Reading a minibinder's interface with a glutamine amidotransferase

The starting design is a 66-residue helical minibinder that lies across a loop-rich patch of a glutamine amidotransferase from Agrococcus.

Target: MRRILIVQSRPEDEVAAAELEAMVRFGRLDESRVQRVRLDREQPAIDLADVDAVLVGGGPANFSDDHRRPPEHAATVTWLRDLAARAIRDDLPYLGACLGLGALVHALGGRMVRGIAESVAPVELSLVGEDWLTDGLPRAFTAFGGHKEGIAEAPEGATTLAVSAACVHMVRVGQHVVGTQFHPELDADGLEQRIRVYRDHGYFSPAEVDDLVAAGRAAHVEHPQAILARFAERYGLQR

Starting binder: PTIEEFIEELIKEEPEIINPRNLRFTANDLSSDPDLTDEEIIELLQYAVPIDKEEYKRRAREFLRR

The predicted pose of the binder on its target:
Amino acid sequence: MRRILIVQSRPEDEVAAAELEAMVRFGRLDESRVQRVRLDREQPAIDLADVDAVLVGGGPANFSDDHRRPPEHAATVTWLRDLAARAIRDDLPYLGACLGLGALVHALGGRMVRGIAESVAPVELSLVGEDWLTDGLPRAFTAFGGHKEGIAEAPEGATTLAVSAACVHMVRVGQHVVGTQFHPELDADGLEQRIRVYRDHGYFSPAEVDDLVAAGRAAHVEHPQAILARFAERYGLQR
Amino acid sequence: PTIEEFIEELIKEEPEIINPRNLRFTANDLSSDPDLTDEEIIELLQYAVPIDKEEYKRRAREFLRR
């Protein structure tokens, strides 16, 4: 049976469950083909021979933590970089969000930069290239951000497709590998849950919770989920 | 004085900082990291501050000496 590999790095069970449900729902994925990996639980050896595509979610790990200190999530980032390197080498369909973008950047020899960051909030994106994933979308649209590291320029081997005022938000590698800094699986409900679960994790002041939730609902974030659906359709991942 | 206090003063004084949310977030995140020195935080925050990097660093160092 051909599998859809979904890799998650979120230790909170309720967030991991919501992330998986959102990916399945917005991607319209054939859930019967999903092989789920929770990297906070295990780092299994994966045989990619029967995998049609890899979806990588975000999480609290940072690739930029590795260079000066023992990172809490060292095994997670190493495993993810190695998976991304395999996907690039084989041009295996891969969509990595947030931490999953970091894995691509590091697999290409680039470095994520701590301090190129955006709070958990709506972020305005500008498309800066042509791509089938964004064909027909507005040249500017809103996505949901939230990251402590980013890149100002795509590394060698990657093409920039979208940016925010702060950083690169979408890249293409080869024909079938893509990364996003934004979270294509989030809608306003998902953002609210994420804000409430992470209120004391340093992404924003707890006093900002109601304002961030309201901003998320007012932003009408619709196009990022379509990107996930288009990826899933292209590679035969849908029900 | 703290880096977070400096950043609030900078937001107050600099009209070029029109979206302070990310700057506050970044300053708070870096300041909460026990492995980073003030000098390292100053260097990393330059990516979030829209003013001249050398002027920003000079002002940050001066503020922290108060």

From the binder's second helix, F25 nestles among target residues including E118, S119, K148 and Y203. Binder N22 hydrogen-bonds to target S119, while R21 reaches target L212. Target R114 forms salt bridges with binder D29 and D33 and is flanked by binder L30 and L44. From the third helix, Y47 rests against target V113 and I116, and E40 pairs with target R68. Every structure and effect on binding here is computed, not measured.

Round one, D33Y, is flagged as probably binding more loosely than the starting design. The aspartate pairs with target R114, and a neutral tyrosine cannot supply that charge. No reliable pose emerges, so this explanation is an inference.

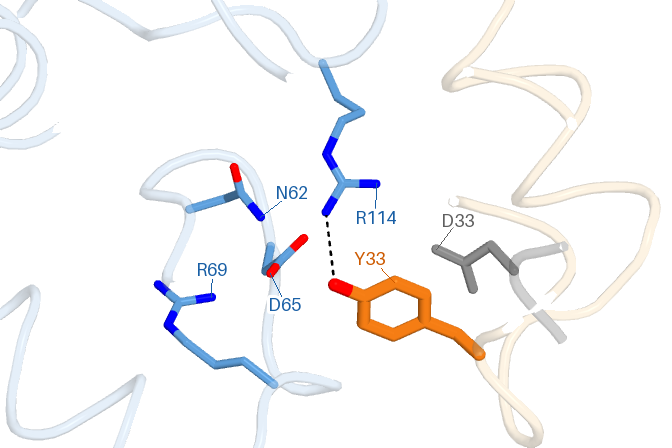
D33Y near target R69 and R114, with the old side chain gray, the new one orange and target residues blue. In every panel, a dashed line is a polar contact in that particular model; the text goes by what most predictions agree on, which may be fewer bonds.

Round two, R21E/Y47K, amounts to a predicted setback. It reverses a charge that lay against target S119 and L212, and replaces the ring on target V113 and I116 with a flexible cation. The variant cannot be placed with confidence, and either edit could be responsible.

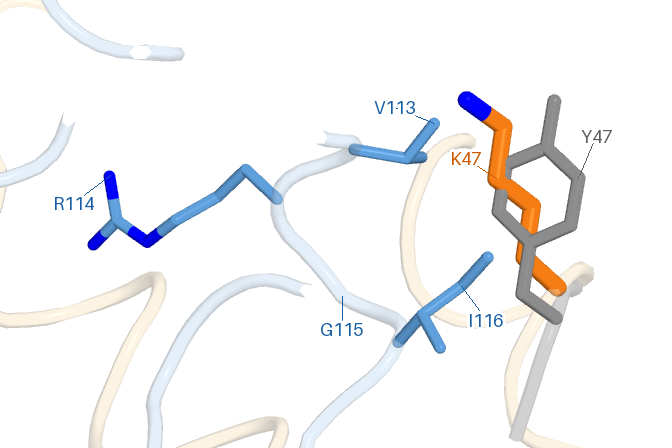
Y47K beside target V113, R114, G115 and I116.

For round three's P20A/A48T, we'd expect much stronger binding than the starting design's. Where alanine only grazes target G115, threonine hydrogen-bonds to its backbone, and binder Y47 now meets G115 too. Glycine leaves its backbone accessible to a short polar side chain. Position 20 makes no lasting contact either way, though losing proline might affect the helix, so the credit cannot be divided. Both edits carry forward.

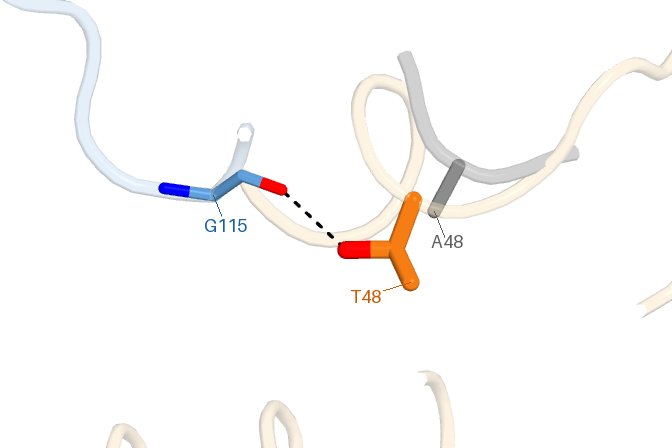
A48T next to target G115.

With E40D in round four, predicted affinity holds steady. In the best design so far, E40 no longer keeps hold of target R68. The shorter aspartate restores the salt bridge to no clear benefit, perhaps because water competes for it. E40 stays.

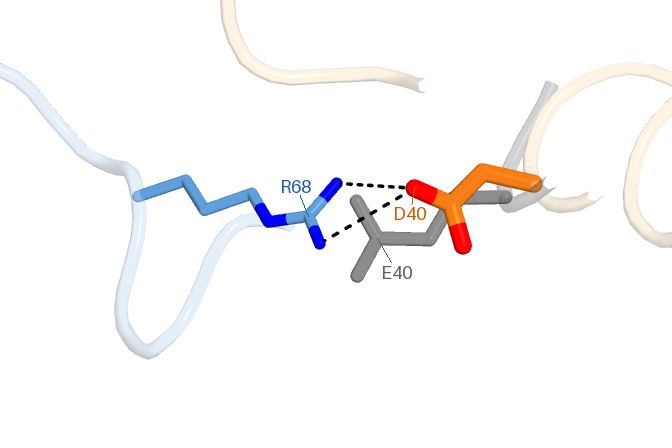
E40D with target R68.

In round five, F25M, modelled engagement of the target wanes sharply. Methionine reaches the same target E118, S119, Y203 and F204 as phenylalanine, and adds A117. Similar neighbours need not mean a similar fit: a flat, rigid ring probably fills this partly aromatic pocket better than a flexible chain.

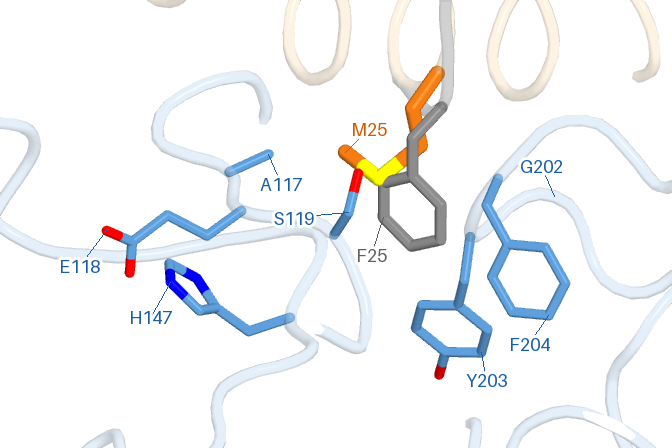
F25M among target E118, S119, Y203 and F204.

After D33W in round six, computed binding is greatly reduced. Tryptophan leans against target R68 and R114, but the salt bridge to R114 goes, as does binder D35's contact with R68. Both aromatics tried here fare poorly, suggesting that a small acid suits these arginines better.

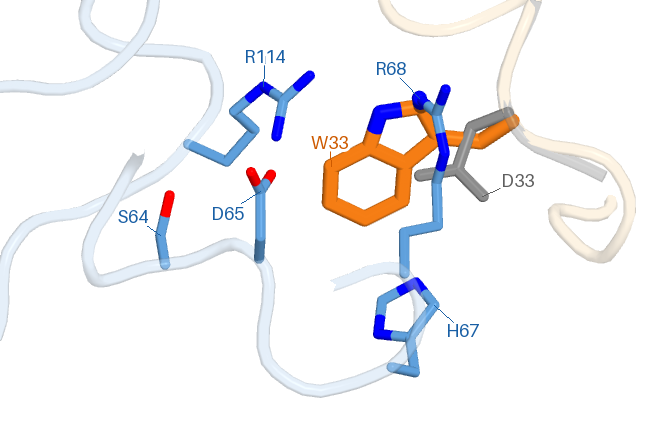
D33W near target R68 and R114.

Round seven, L30F/Y47L, is flagged as probably far looser than the best design so far. It adds bulk beside target R114 and removes the ring covering target V113, G115 and I116. Crowding or lost coverage could explain it, but with paired edits and no trustworthy pose we cannot tell.

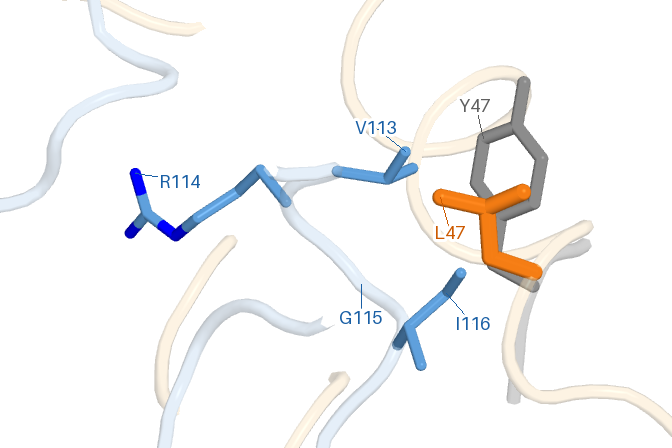
Y47L beside target V113, R114, G115 and I116.

Round eight's T26I comes out as a predicted step back. Isoleucine keeps threonine's contact with target A117 and adds G115, but binder Y47 loses G115 and binder R21 loses target S119. The larger, nonpolar side chain may be nudging its neighbours off the loop.

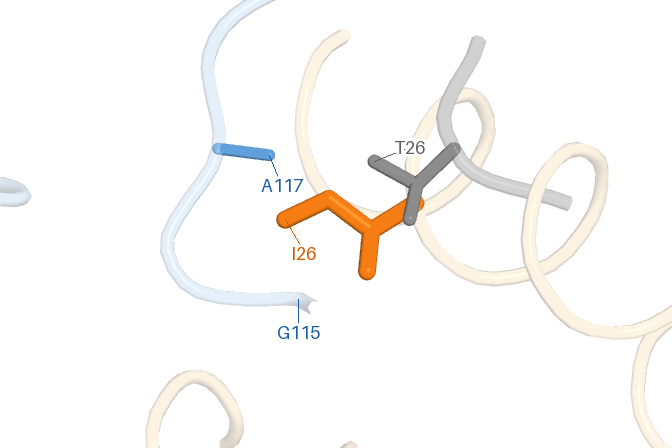
T26I with target G115 and A117.

For R21K in round nine, we'd expect weaker binding than that of the best design so far. Arginine lies along target S119 and L212, whereas lysine only brushes S119. The charge is unchanged, so arginine's reach and broad, flat tip probably matter.

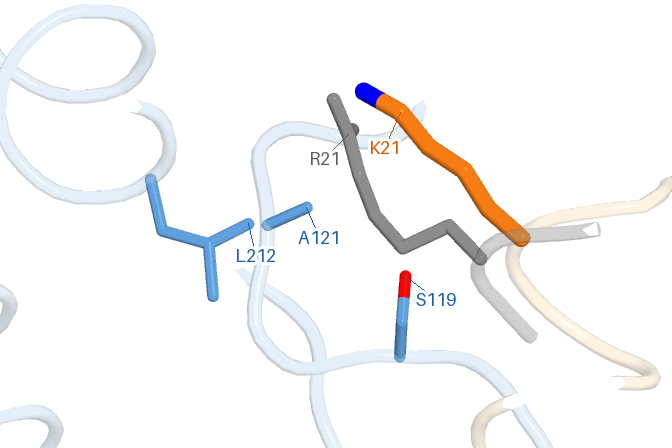
R21K near target S119, A121 and L212.

With T26F/L44R in round ten, predicted affinity declines steeply. A large ring replaces the threonine against target A117, and a positive charge replaces the leucine against target R114. Crowding and repulsion are both plausible, but the modelling settles on no dependable arrangement that could show either.

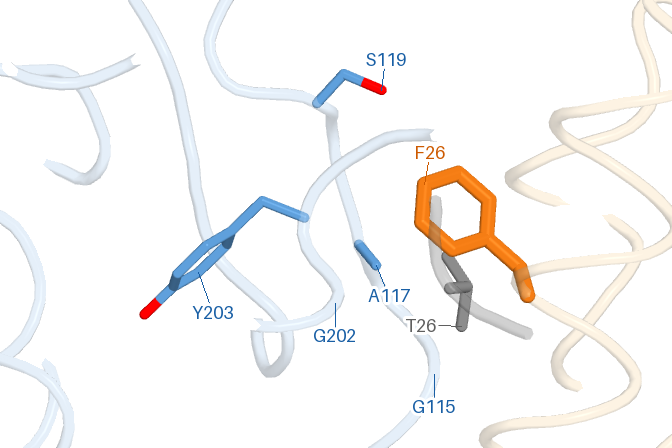
T26F near target G115, A117 and Y203.

In round eleven, L44M, modelled engagement intensifies. Methionine lies against target R114 as leucine does, and its unbranched chain may follow the arginine's hydrocarbon stem more comfortably. Elsewhere, binder F25 gains target Y198 and binder L36 gains target R68, although R21 slips off target S119. M44 joins the best design so far.

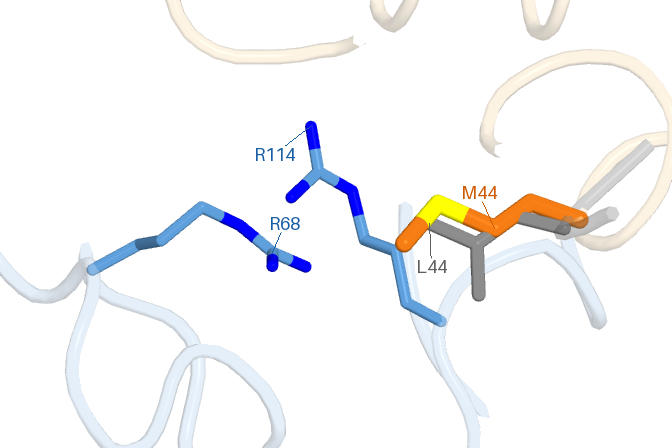
L44M with target R68 and R114.

After L30D/E40D in round twelve, computed binding is much reduced, and the pose is uncertain. Beforehand, L30 lies against target R114 and E40 just skims target R68. E40D alone was neutral in an earlier background, so suspicion falls on L30D. An acid near arginine sounds attractive, but this spot may need nonpolar cover.

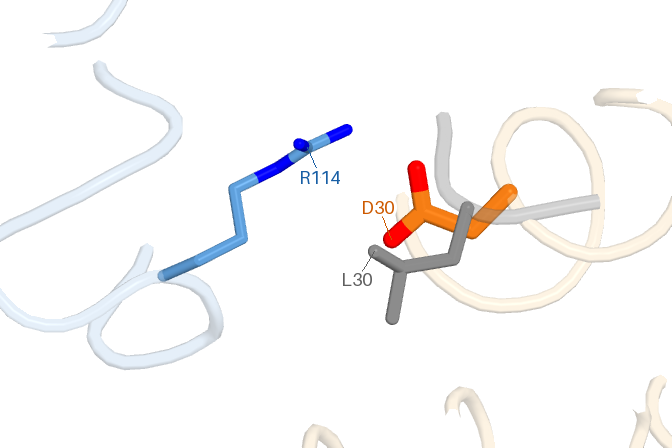
L30D beside target R114.

Round thirteen, R21D/L30I, is flagged as probably much looser. Position 21 lets go of target L212, position 30 lets go of target R114, and binder N28 and D29 lose their hydrogen bonds to target Y203. D29 does gain a salt bridge to target K148. Both new side chains seem to fall short of their partners, and neither can be blamed alone.

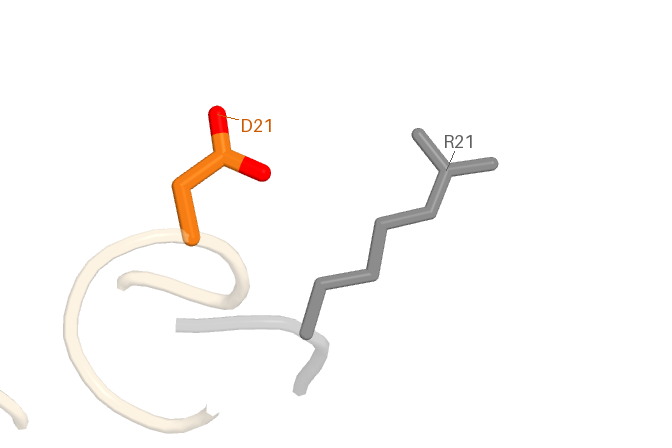
R21D, with no target residue close enough to draw.

Round fourteen's Y56F registers as a predicted improvement. Neither ring, on the binder's fourth helix, has a steady contact with the target. Yet binder F25 gains target V120, and binder T48 adds a backbone-to-backbone hydrogen bond with target G115. Removing the hydroxyl may subtly resettle the binder, though the contacts do not show how. F56 is kept.

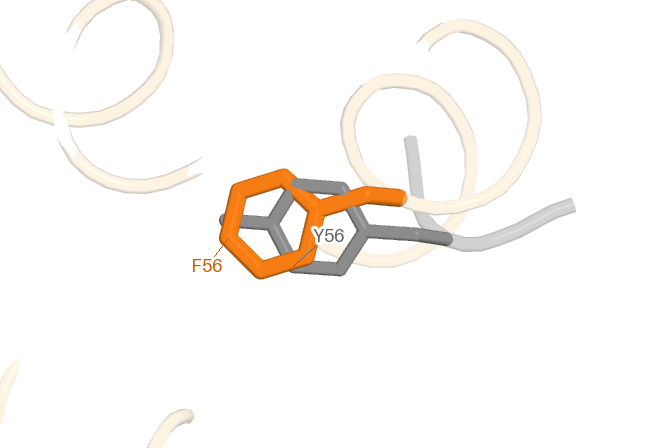
Y56F, with no target residue close enough to draw.

For N22R in round fifteen, we'd expect binding far weaker than that of the best design so far. Asparagine sits against target E118 and hydrogen-bonds to the backbone of S119. Arginine gives up both for target A166, while binder R21 and F25 also shed contacts. It is probably too long for a job that a compact amide does neatly.

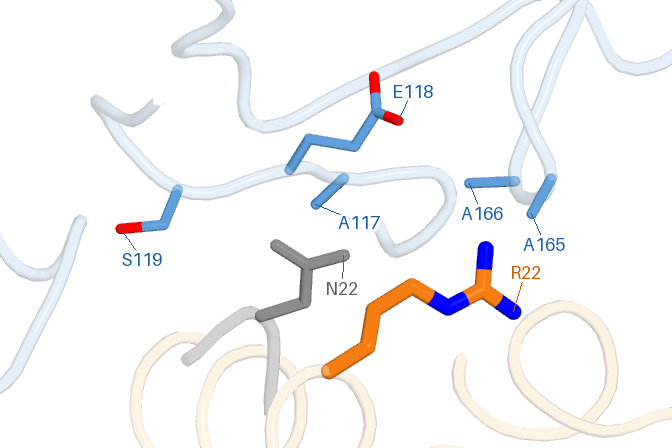
N22R near target E118, S119 and A166.

With D29F in round sixteen, predicted affinity falls sharply. Aspartate bridges target R114 and K148 and hydrogen-bonds to target Y203. Phenylalanine still touches both basic residues but can make none of those bonds, and binder F25 loses target V120, Y198 and F204. New contacts elsewhere evidently do not compensate.

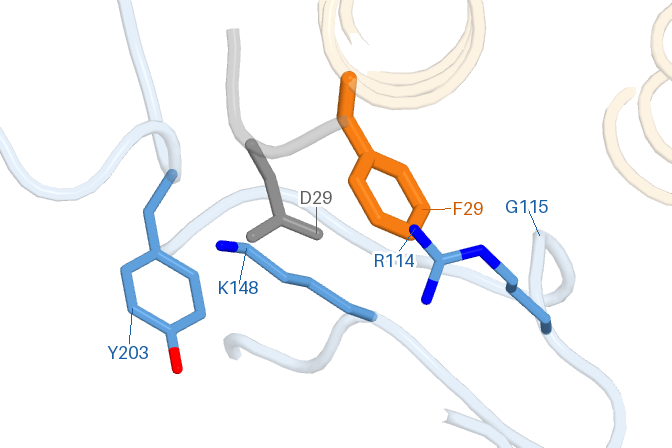
D29F among target R114, K148 and Y203.

In round seventeen, M44R/T48A, modelled engagement wanes markedly. Arginine still touches target R114, but sets like charges together. Alanine gives up the hydrogen bonds to target G115, and binder F25 again loses part of its pocket. Either edit could account for the drop.

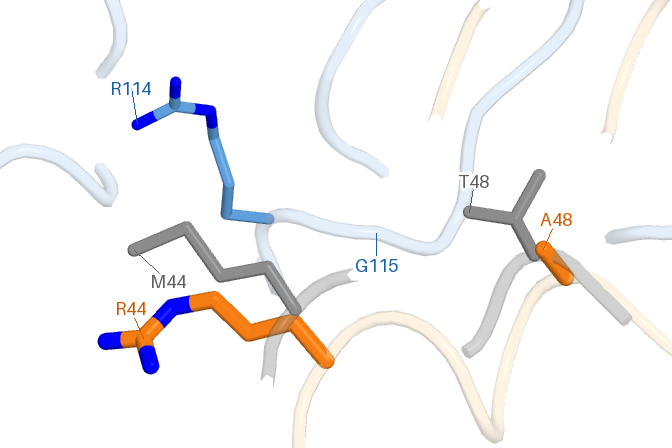
M44R/T48A with target R114 and G115.

The best design overall carries P20A/L44M/A48T/Y56F. It is predicted to bind far better than the start, with a confidently modelled interface.

Final binder: PTIEEFIEELIKEEPEIINARNLRFTANDLSSDPDLTDEEIIEMLQYTVPIDKEEFKRRAREFLRR

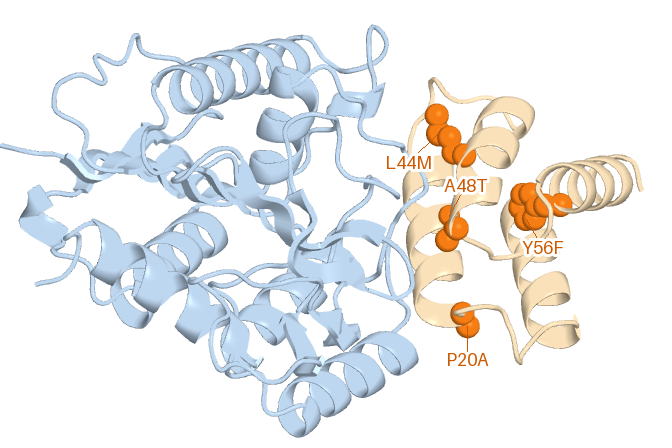
The final complex, with the target pale blue, the binder pale orange and the side chains that differ from the start as orange spheres.

The predictions favor a binder anchored by an aromatic ring at position 25, in the pocket lined by target V120, Y198, Y203 and F204. Next to it, they favor aspartate at 29 to meet target R114, K148 and Y203. Aspartate also beats the aromatics tried at 33, although it makes no steady contact in the final model. R114 seems to want nonpolar company as well, from methionine at 44 and, on evidence from paired edits, leucine at 30.

Along the target loop from V113 to S119, the predictions favor compact polar side chains: asparagine at 22 and threonine at 48 for backbone hydrogen bonds, and threonine at 26 against A117. Tyrosine at 47 covers V113 and I116, though neither it nor T48 was tested alone. Arginine at 21 reaches target L212, either acid serves at 40, and phenylalanine at 56 appears to help from outside the interface. The changes to avoid are extra bulk at 22 or 26, aromatics in place of the acids near R114, a shorter side chain at 21, loss of the ring at 25 and, more tentatively, charge at 30 or 44.